# Reading a nanobody interface with a DUF4352 protein

The starting design is a 119-residue nanobody that sits across several strands and a neighboring loop of its target, a DUF4352 domain-containing protein from Bacteroidota.

Target: MVPAAQGYVKISRDDNKNYAIQIEIKNLAESTRLHPPKAAYVVWMETTDNGTKNLGNLKSSSGFFTSGLTGTLEAVTPFKPKRVFITAEDRSNINYPGTQAVLSTKTF

Starting nanobody: EVQLVESGGGLVQPGGSLRLSCAASGRTRSINAVGWFRQAPGQEREFVASIRLISGWTDYSDSAKGRFTISRDNAKNTVYLQMNSLKPEDTGVYFCAAKLFNSDIPAYWGQGTQVTVSS

The predicted pose of the binder on its target:
Amino acid sequence: MVPAAQGYVKISRDDNKNYAIQIEIKNLAESTRLHPPKAAYVVWMETTDNGTKNLGNLKSSSGFFTSGLTGTLEAVTPFKPKRVFITAEDRSNINYPGTQAVLSTKTF
Amino acid sequence: EVQLVESGGGLVQPGGSLRLSCAASGRTRSINAVGWFRQAPGQEREFVASIRLISGWTDYSDSAKGRFTISRDNAKNTVYLQMNSLKPEDTGVYFCAAKLFNSDIPAYWGQGTQVTVSS
């Protein structure tokens, strides 16, 4: 049984009518320890009418506030999120997700 | 900009209790986690407890487990540290610190509140 990564996603509206998306993942192995190794975890957002958007890379954190590995990201977007998912990728500044999915939300 | 203000420190006898508060103001939405650290004179700051604001996940140092409880009130932008069964070795200045979602380290620190446990 593989220890499962666990995630929390919060979506809110800001004062400019954008969506703020806050993501926190625990039990997430470093991307360089994957098989095959990957350079980054990239967070994606599906939208209804505007395709899939790259929201950015998870920031790894450990040690200072926690004893375990975590990944976090905050992003702001004008598009309404339909679903958020994470892939492991060979590079970070890509327009389309690869095939190695790590985690996904249900449809909002 | 985020400001953190601690309160609730004071003088207490061994075995007593205190509740510390860390009130955040400014752009608090970007805060991922708040932690408590303490520092005795001549020593480095040491981790006490932390809480993740959106998930509620908590962590405690070995010295805090079983005696201290961290909690949050997101509506008030305030994090609490309930300290029970206090010992003289808990004496020090207690700081809160905030970590942002897009950072690996604390971006903001409070000024600290003195806790003194003496018989």

Numbering runs sequentially along each chain, without an antibody scheme, and residues are the binder's unless marked as the target's. CDR1 and CDR2 reach target Q22 and E24, while CDR3 lies against target T72 to E74. F37, F47 and P106 gather around the target loop bearing F64 and F65. All structures and binding outcomes here are computed predictions, not measurements.

Each variant is compared with the parent sequence, the best design so far.

## The CDRs across the target strands

Variant 1. True or false: S to V at position 55, F to L at position 101 and D to Y at position 104 together change binding very little.

Prediction: False; modeled binding deteriorates sharply. In the parent sequence, S55 hydrogen-bonds to target E24, which valine's side chain cannot do, and F101 rests on target Q22, L73 and E74. The variant cannot be placed reliably, and no single substitution can be blamed.

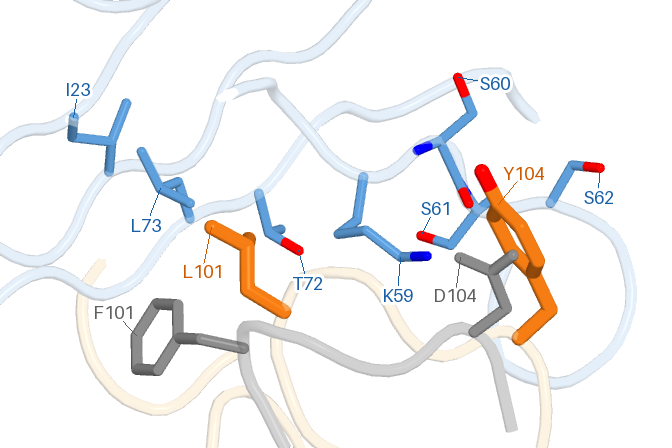
F to L at position 101 and D to Y at position 104, overlaid on the parent pose near target K59, T72 and L73, with old side chains gray, new ones orange and target residues blue. In every panel, a dashed line is a polar contact in that particular model; a bond that most other predictions lack is treated as absent in the text.

Variant 2. Would R to L at positions 29 and 52, with D to I at position 104, help or hurt the interaction?

Prediction: Hurt; expected affinity falls. L29 keeps the backbone hydrogen bond to target Q22, and I104 gains packing against target K59 and S60. L52 still touches target E24 but loses arginine's salt bridge, a plausible cost that this combination does not isolate.

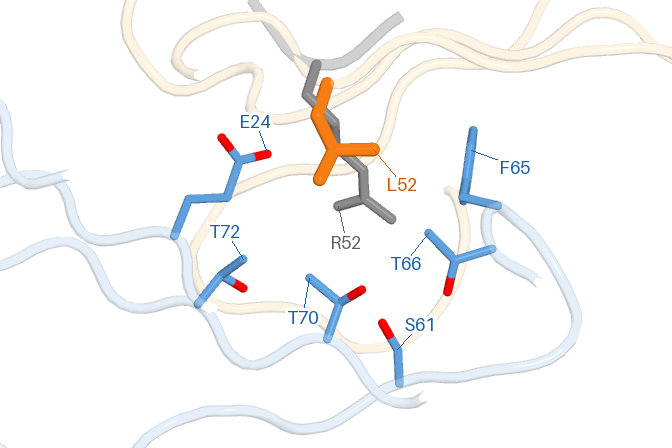
R to L at position 52, near target E24, F65 and T70.

Variant 3. Explain whether F to M at position 101 gains or loses affinity.

Prediction: It loses a great deal of predicted affinity. F101 spans target Q22, L73 and E74, and with methionine no dependable pose emerges. A flexible chain, though hydrophobic, probably cannot replace a broad, flat ring here.

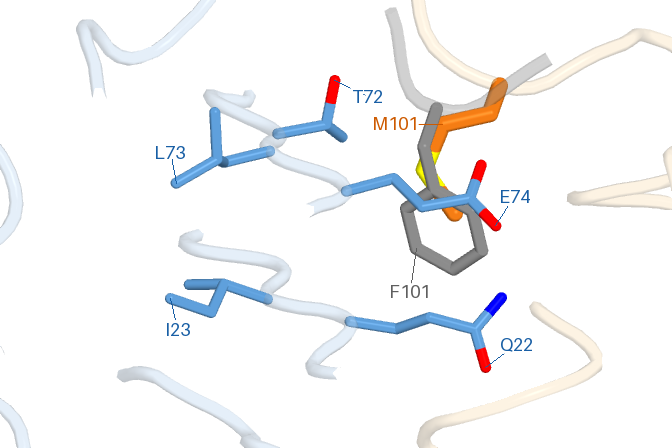
F to M at position 101, beside target Q22, L73 and E74.

Variant 4. True or false: G to R at position 35, F to R at position 101 and D to E at position 104 leave binding much as it is.

Prediction: False; computed binding is far weaker, and the pose is uncertain. Arginine puts a charge where F101 meets target L73, and adds bulk where G35 only grazes target F65. Either could be disruptive.

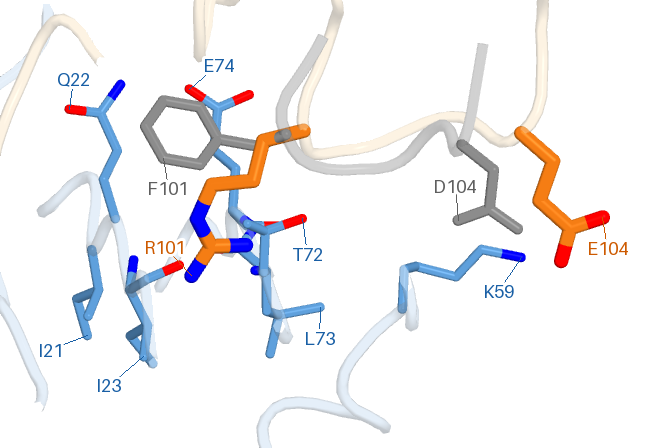
F to R at position 101 and D to E at position 104, overlaid on the parent pose near target Q22, K59 and E74.

Variant 5. Would N to T at position 32, R to L at position 52 and F to L at position 101 help or hurt?

Prediction: Hurt, with a large modeled loss and no trustworthy placement. In the parent sequence, target E24 takes a hydrogen bond from N32 and a salt bridge from R52. These partners change along with the F101 ring, so their costs cannot be separated.

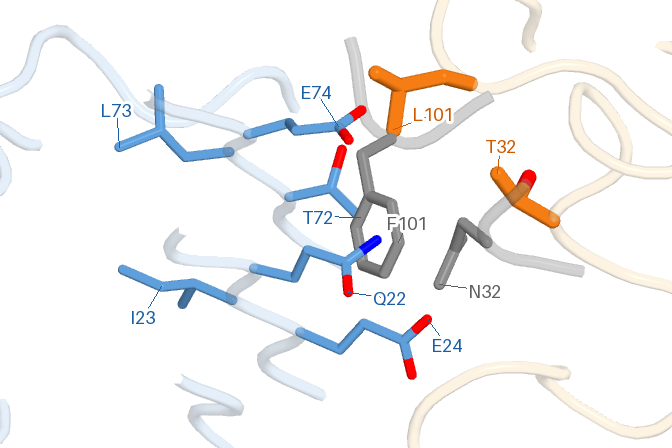
F to L at position 101 and N to T at position 32, near target Q22, E24 and T72.

## The target's aromatic loop and adjacent strands

Variant 6. Does P to L at position 106 gain or lose affinity, and why?

Prediction: Neither; predicted affinity is about conserved. Leucine covers target F64 and F65 as proline does, suggesting that either nonpolar side chain suits these rings. Elsewhere, R29 gains a salt bridge to target E74, while S50 and D59 lose hydrogen bonds. The parent sequence keeps proline.

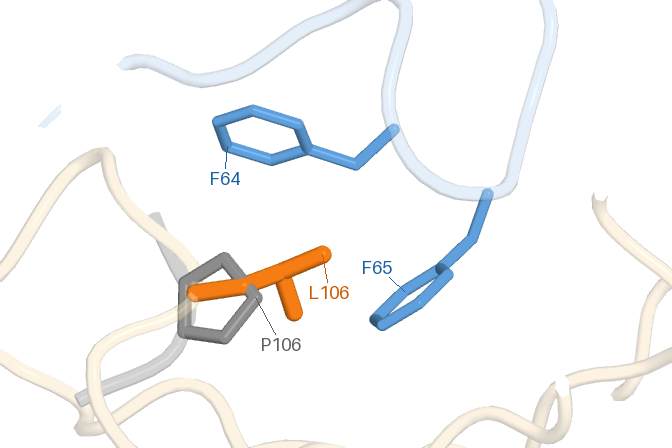
P to L at position 106, beside target F64 and F65.

Variant 7. True or false: R to L at position 29, F to R at position 101 and D to L at position 104 hardly affect binding.

Prediction: False; expected binding drops steeply, leaving no reliable pose. R29 bonds to target Q22 through its backbone, which leucine preserves in variant 2. Suspicion therefore falls more on the loss of F101's ring, though this is an inference.

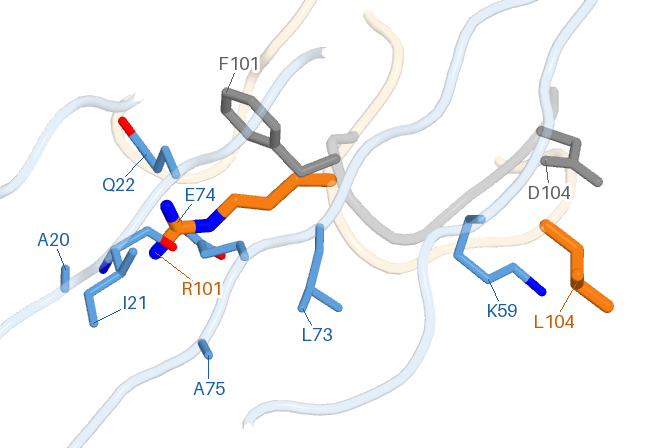
F to R at position 101 and D to L at position 104, overlaid on the parent pose near target Q22, K59 and L73.

Variant 8. Would G to W at position 35, W to H at position 57 and F to Y at position 101 help or hurt?

Prediction: Hurt; modeled affinity falls greatly. Tryptophan may crowd target F65, histidine offers less surface than W57 lays on target E24, I25 and K26, and tyrosine adds a hydroxyl to a packed ring. Without a credible pose, the cause stays open.

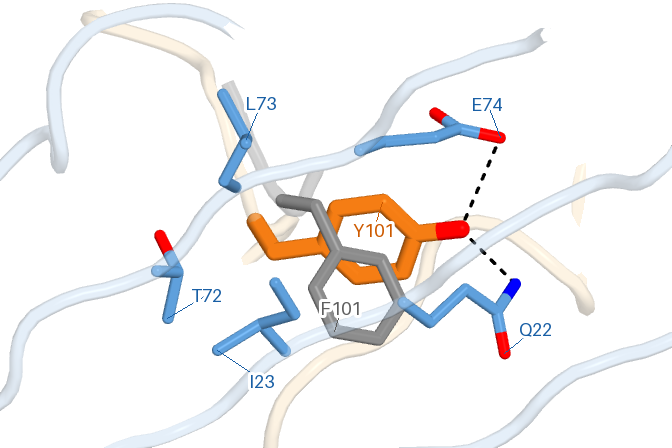
F to Y at position 101, near target Q22, L73 and E74.

## CDR1, CDR2 and the surface around target Q22

Variant 9. Explain whether S to R at position 30 gains or loses affinity.

Prediction: It loses predicted affinity. Serine's hydrogen bond to target E74 gives way to packing and a salt bridge, while K99 loses its hydrogen bond to target T72. The new charge pair may not repay the cost of ordering and desolvating a long side chain.

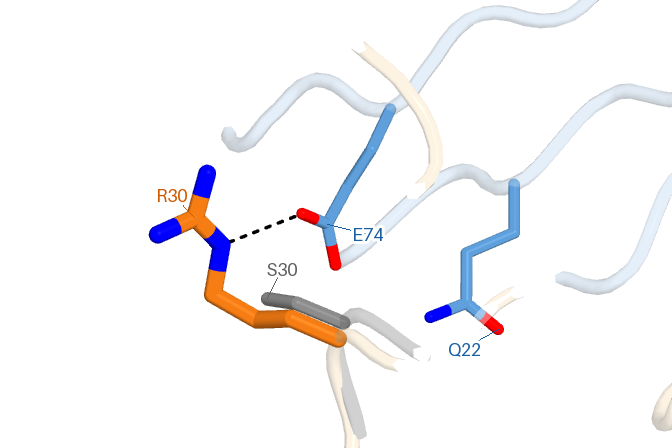
S to R at position 30, near target Q22 and E74.

Variant 10. True or false: I to N at position 54 changes binding very little.

Prediction: False; computed binding improves. Isoleucine simply leans on target Y8, K10 and Q22. Asparagine retains packing with target Y8 and K10, hydrogen-bonds to target Q22 and adds a backbone hydrogen bond with target Y8. An amide seems to suit this partly polar patch, even though S55 loses its bond to target E24. N54 enters the parent sequence.

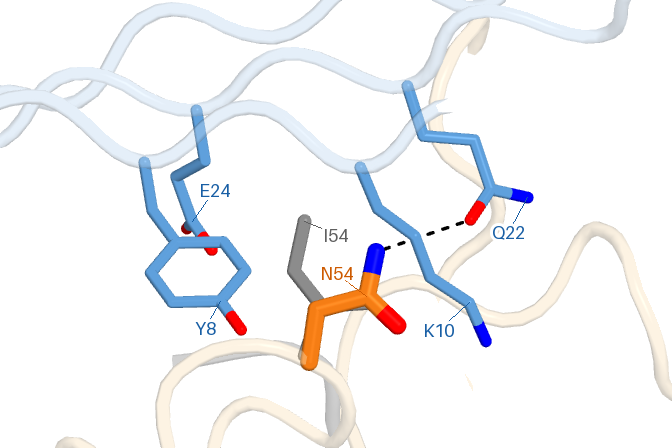
I to N at position 54, among target Y8, K10, Q22 and E24.

Variant 11. Would R to F at position 29, N to Y at position 32 and P to D at position 106 help or hurt?

Prediction: Help; expected affinity rises. F29 keeps the backbone bond to target Q22 and adds packing on target A20 and Q22. Y32 trades a hydrogen bond to target E24 for packing across target E24 and T72, while D106 gives up proline's hold on target F64 and F65.

The pose shifts, bringing F47 and S50 against target F64 and letting R52 hydrogen-bond to target T70. The added aromatic surface may contribute, but no substitution earns the credit alone. All three are carried forward.

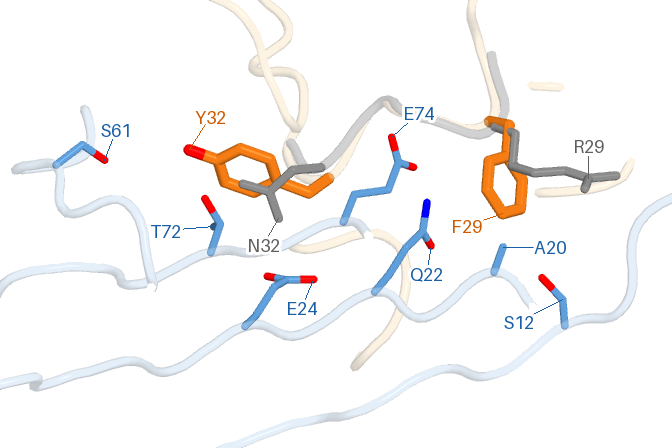
R to F at position 29 and N to Y at position 32, near target A20, Q22, E24 and T72.

## From target E24 to the loop

Variant 12. Does combining G to D at position 35, D to S at position 59 and F to W at position 101 gain or lose affinity?

Prediction: It loses much of its modeled affinity and has no convincing pose. F101 now contacts target Q22, E24 and T72 to E74, where tryptophan may be too large. A new charge near target F64, or altering D59's contact with target F65, could also matter.

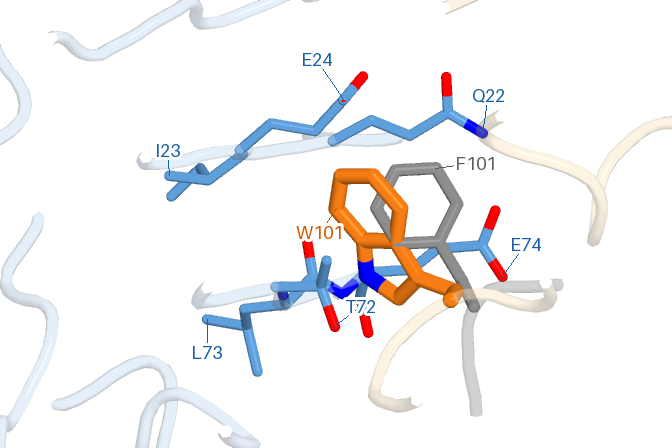
F to W at position 101, overlaid on the parent pose near target Q22, E24 and L73.

Variant 13. True or false: R to S at position 52 makes little difference to binding.

Prediction: False; predicted binding deteriorates severely, and placement becomes unreliable. R52 forms a salt bridge with target E24 and both packs against and hydrogen-bonds to target T70. Serine lacks the charge and reach that these interactions appear to need.

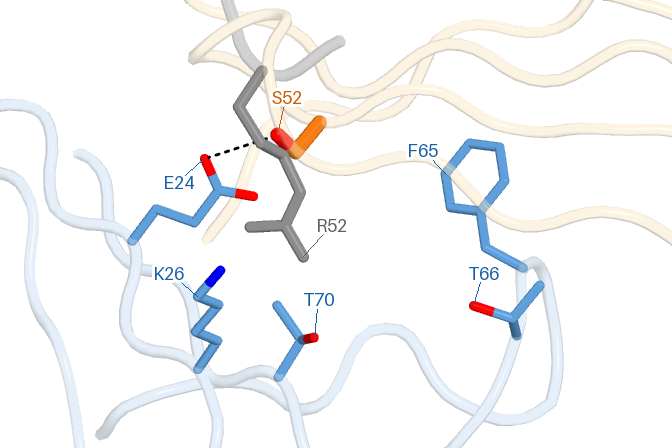
R to S at position 52, near target E24, K26 and T70.

Variant 14. Would K to R at position 99 help or hurt?

Prediction: Neither, really; computed binding is similar. Lysine lies against target G63 and F64. Arginine still touches target F64 and hydrogen-bonds to the backbone of target S62, but F47 and S50 lose contact with target F64, perhaps offsetting the gain. K99 stays.

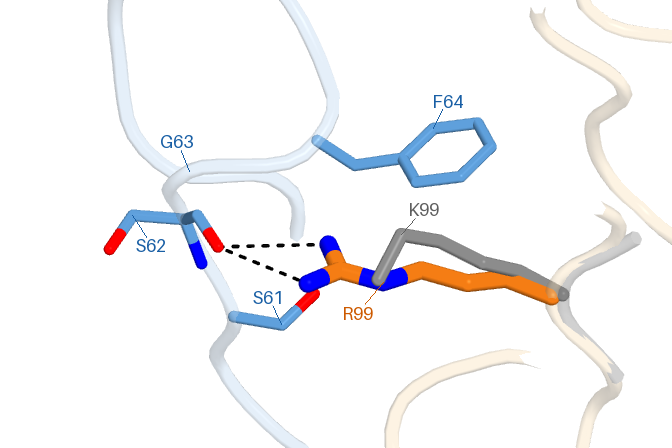
K to R at position 99, beside target S62, G63 and F64.

Variant 15. Explain whether V to I at position 34, S to L at position 55 and F to H at position 101 gain or lose affinity.

Prediction: Expected affinity falls heavily, with no clear pose. In the parent sequence, V34 only brushes target F64, and S55 touches target Y8. Histidine's smaller, more polar ring may fit F101's site poorly, although the other substitutions could share the blame.

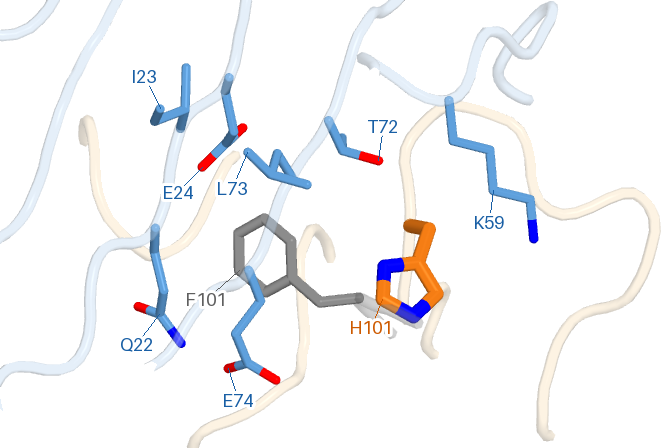
F to H at position 101, overlaid on the parent pose near target Q22, T72 and E74.

Variant 16. True or false: Y to F at position 32, R to D at position 52 and D to Y at position 104 scarcely alter binding.

Prediction: False; modeled binding is much weaker. F32 preserves packing on target E24 and T72, and position 104 remains marginal. D52, however, sets a negative charge beside target E24, and N54 loses contacts with target Y8 and K10. Repulsion is the likeliest explanation, despite D52's new salt bridge to target K26.

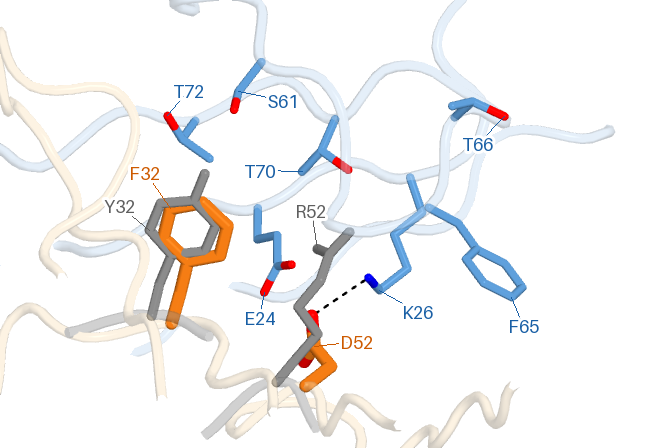
R to D at position 52 and Y to F at position 32, near target E24, K26 and T72.

Variant 17. Would Y to R at position 32 help or hurt?

Prediction: Hurt; predicted affinity declines. Arginine keeps contact with target T72, forms a salt bridge with target E24 and hydrogen-bonds to target S61. Yet the ring's packing on target E24 disappears, R52 loses its bond to target T70, and F47 and S50 leave target F64. Tyrosine seems to support the surrounding interface better.

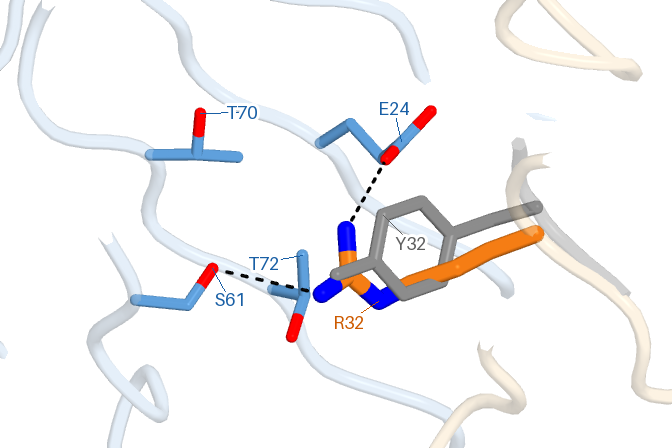
Y to R at position 32, near target E24, S61 and T72.

## What this target wants from a binder

The best predicted design is variant 11, which carries F29, Y32, N54 and D106.

Final nanobody: EVQLVESGGGLVQPGGSLRLSCAASGRTFSIYAVGWFRQAPGQEREFVASIRLNSGWTDYSDSAKGRFTISRDNAKNTVYLQMNSLKPEDTGVYFCAAKLFNSDIDAYWGQGTQVTVSS

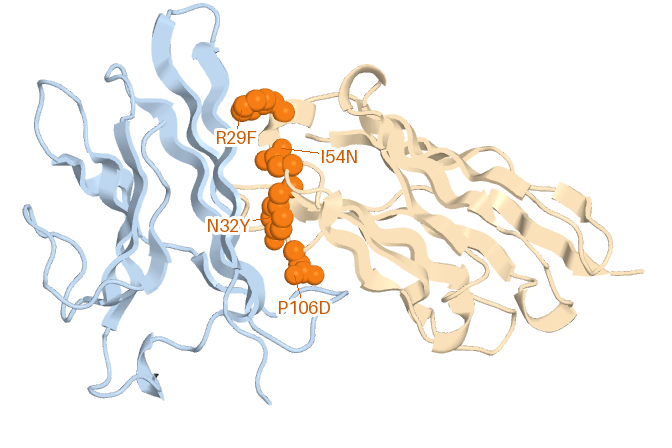
The final complex, with the target pale blue, the binder pale orange and side chains that differ from the start as orange spheres.

The predictions favor phenylalanine at position 101, spread over target Q22, E24 and T72 to E74, and arginine at position 52, reaching target E24 and T70. Every variant that replaces either fares worse, although only methionine at 101 and serine at 52 are tested alone.

They also favor a small hydrogen-bonding amide at position 54, beside target Y8 and Q22. Aromatic rings at positions 29 and 32 are favored as a set with D106. Around target F64 and F65, the packing comes largely from F37, F47 and their neighbors, and position 99 accepts lysine or arginine.

The changes to avoid are replacing F101, shortening R52 or reversing its charge, and adding arginine at position 30 or 32 merely because a target glutamate is near. In both places the salt bridge forms, yet predicted binding weakens.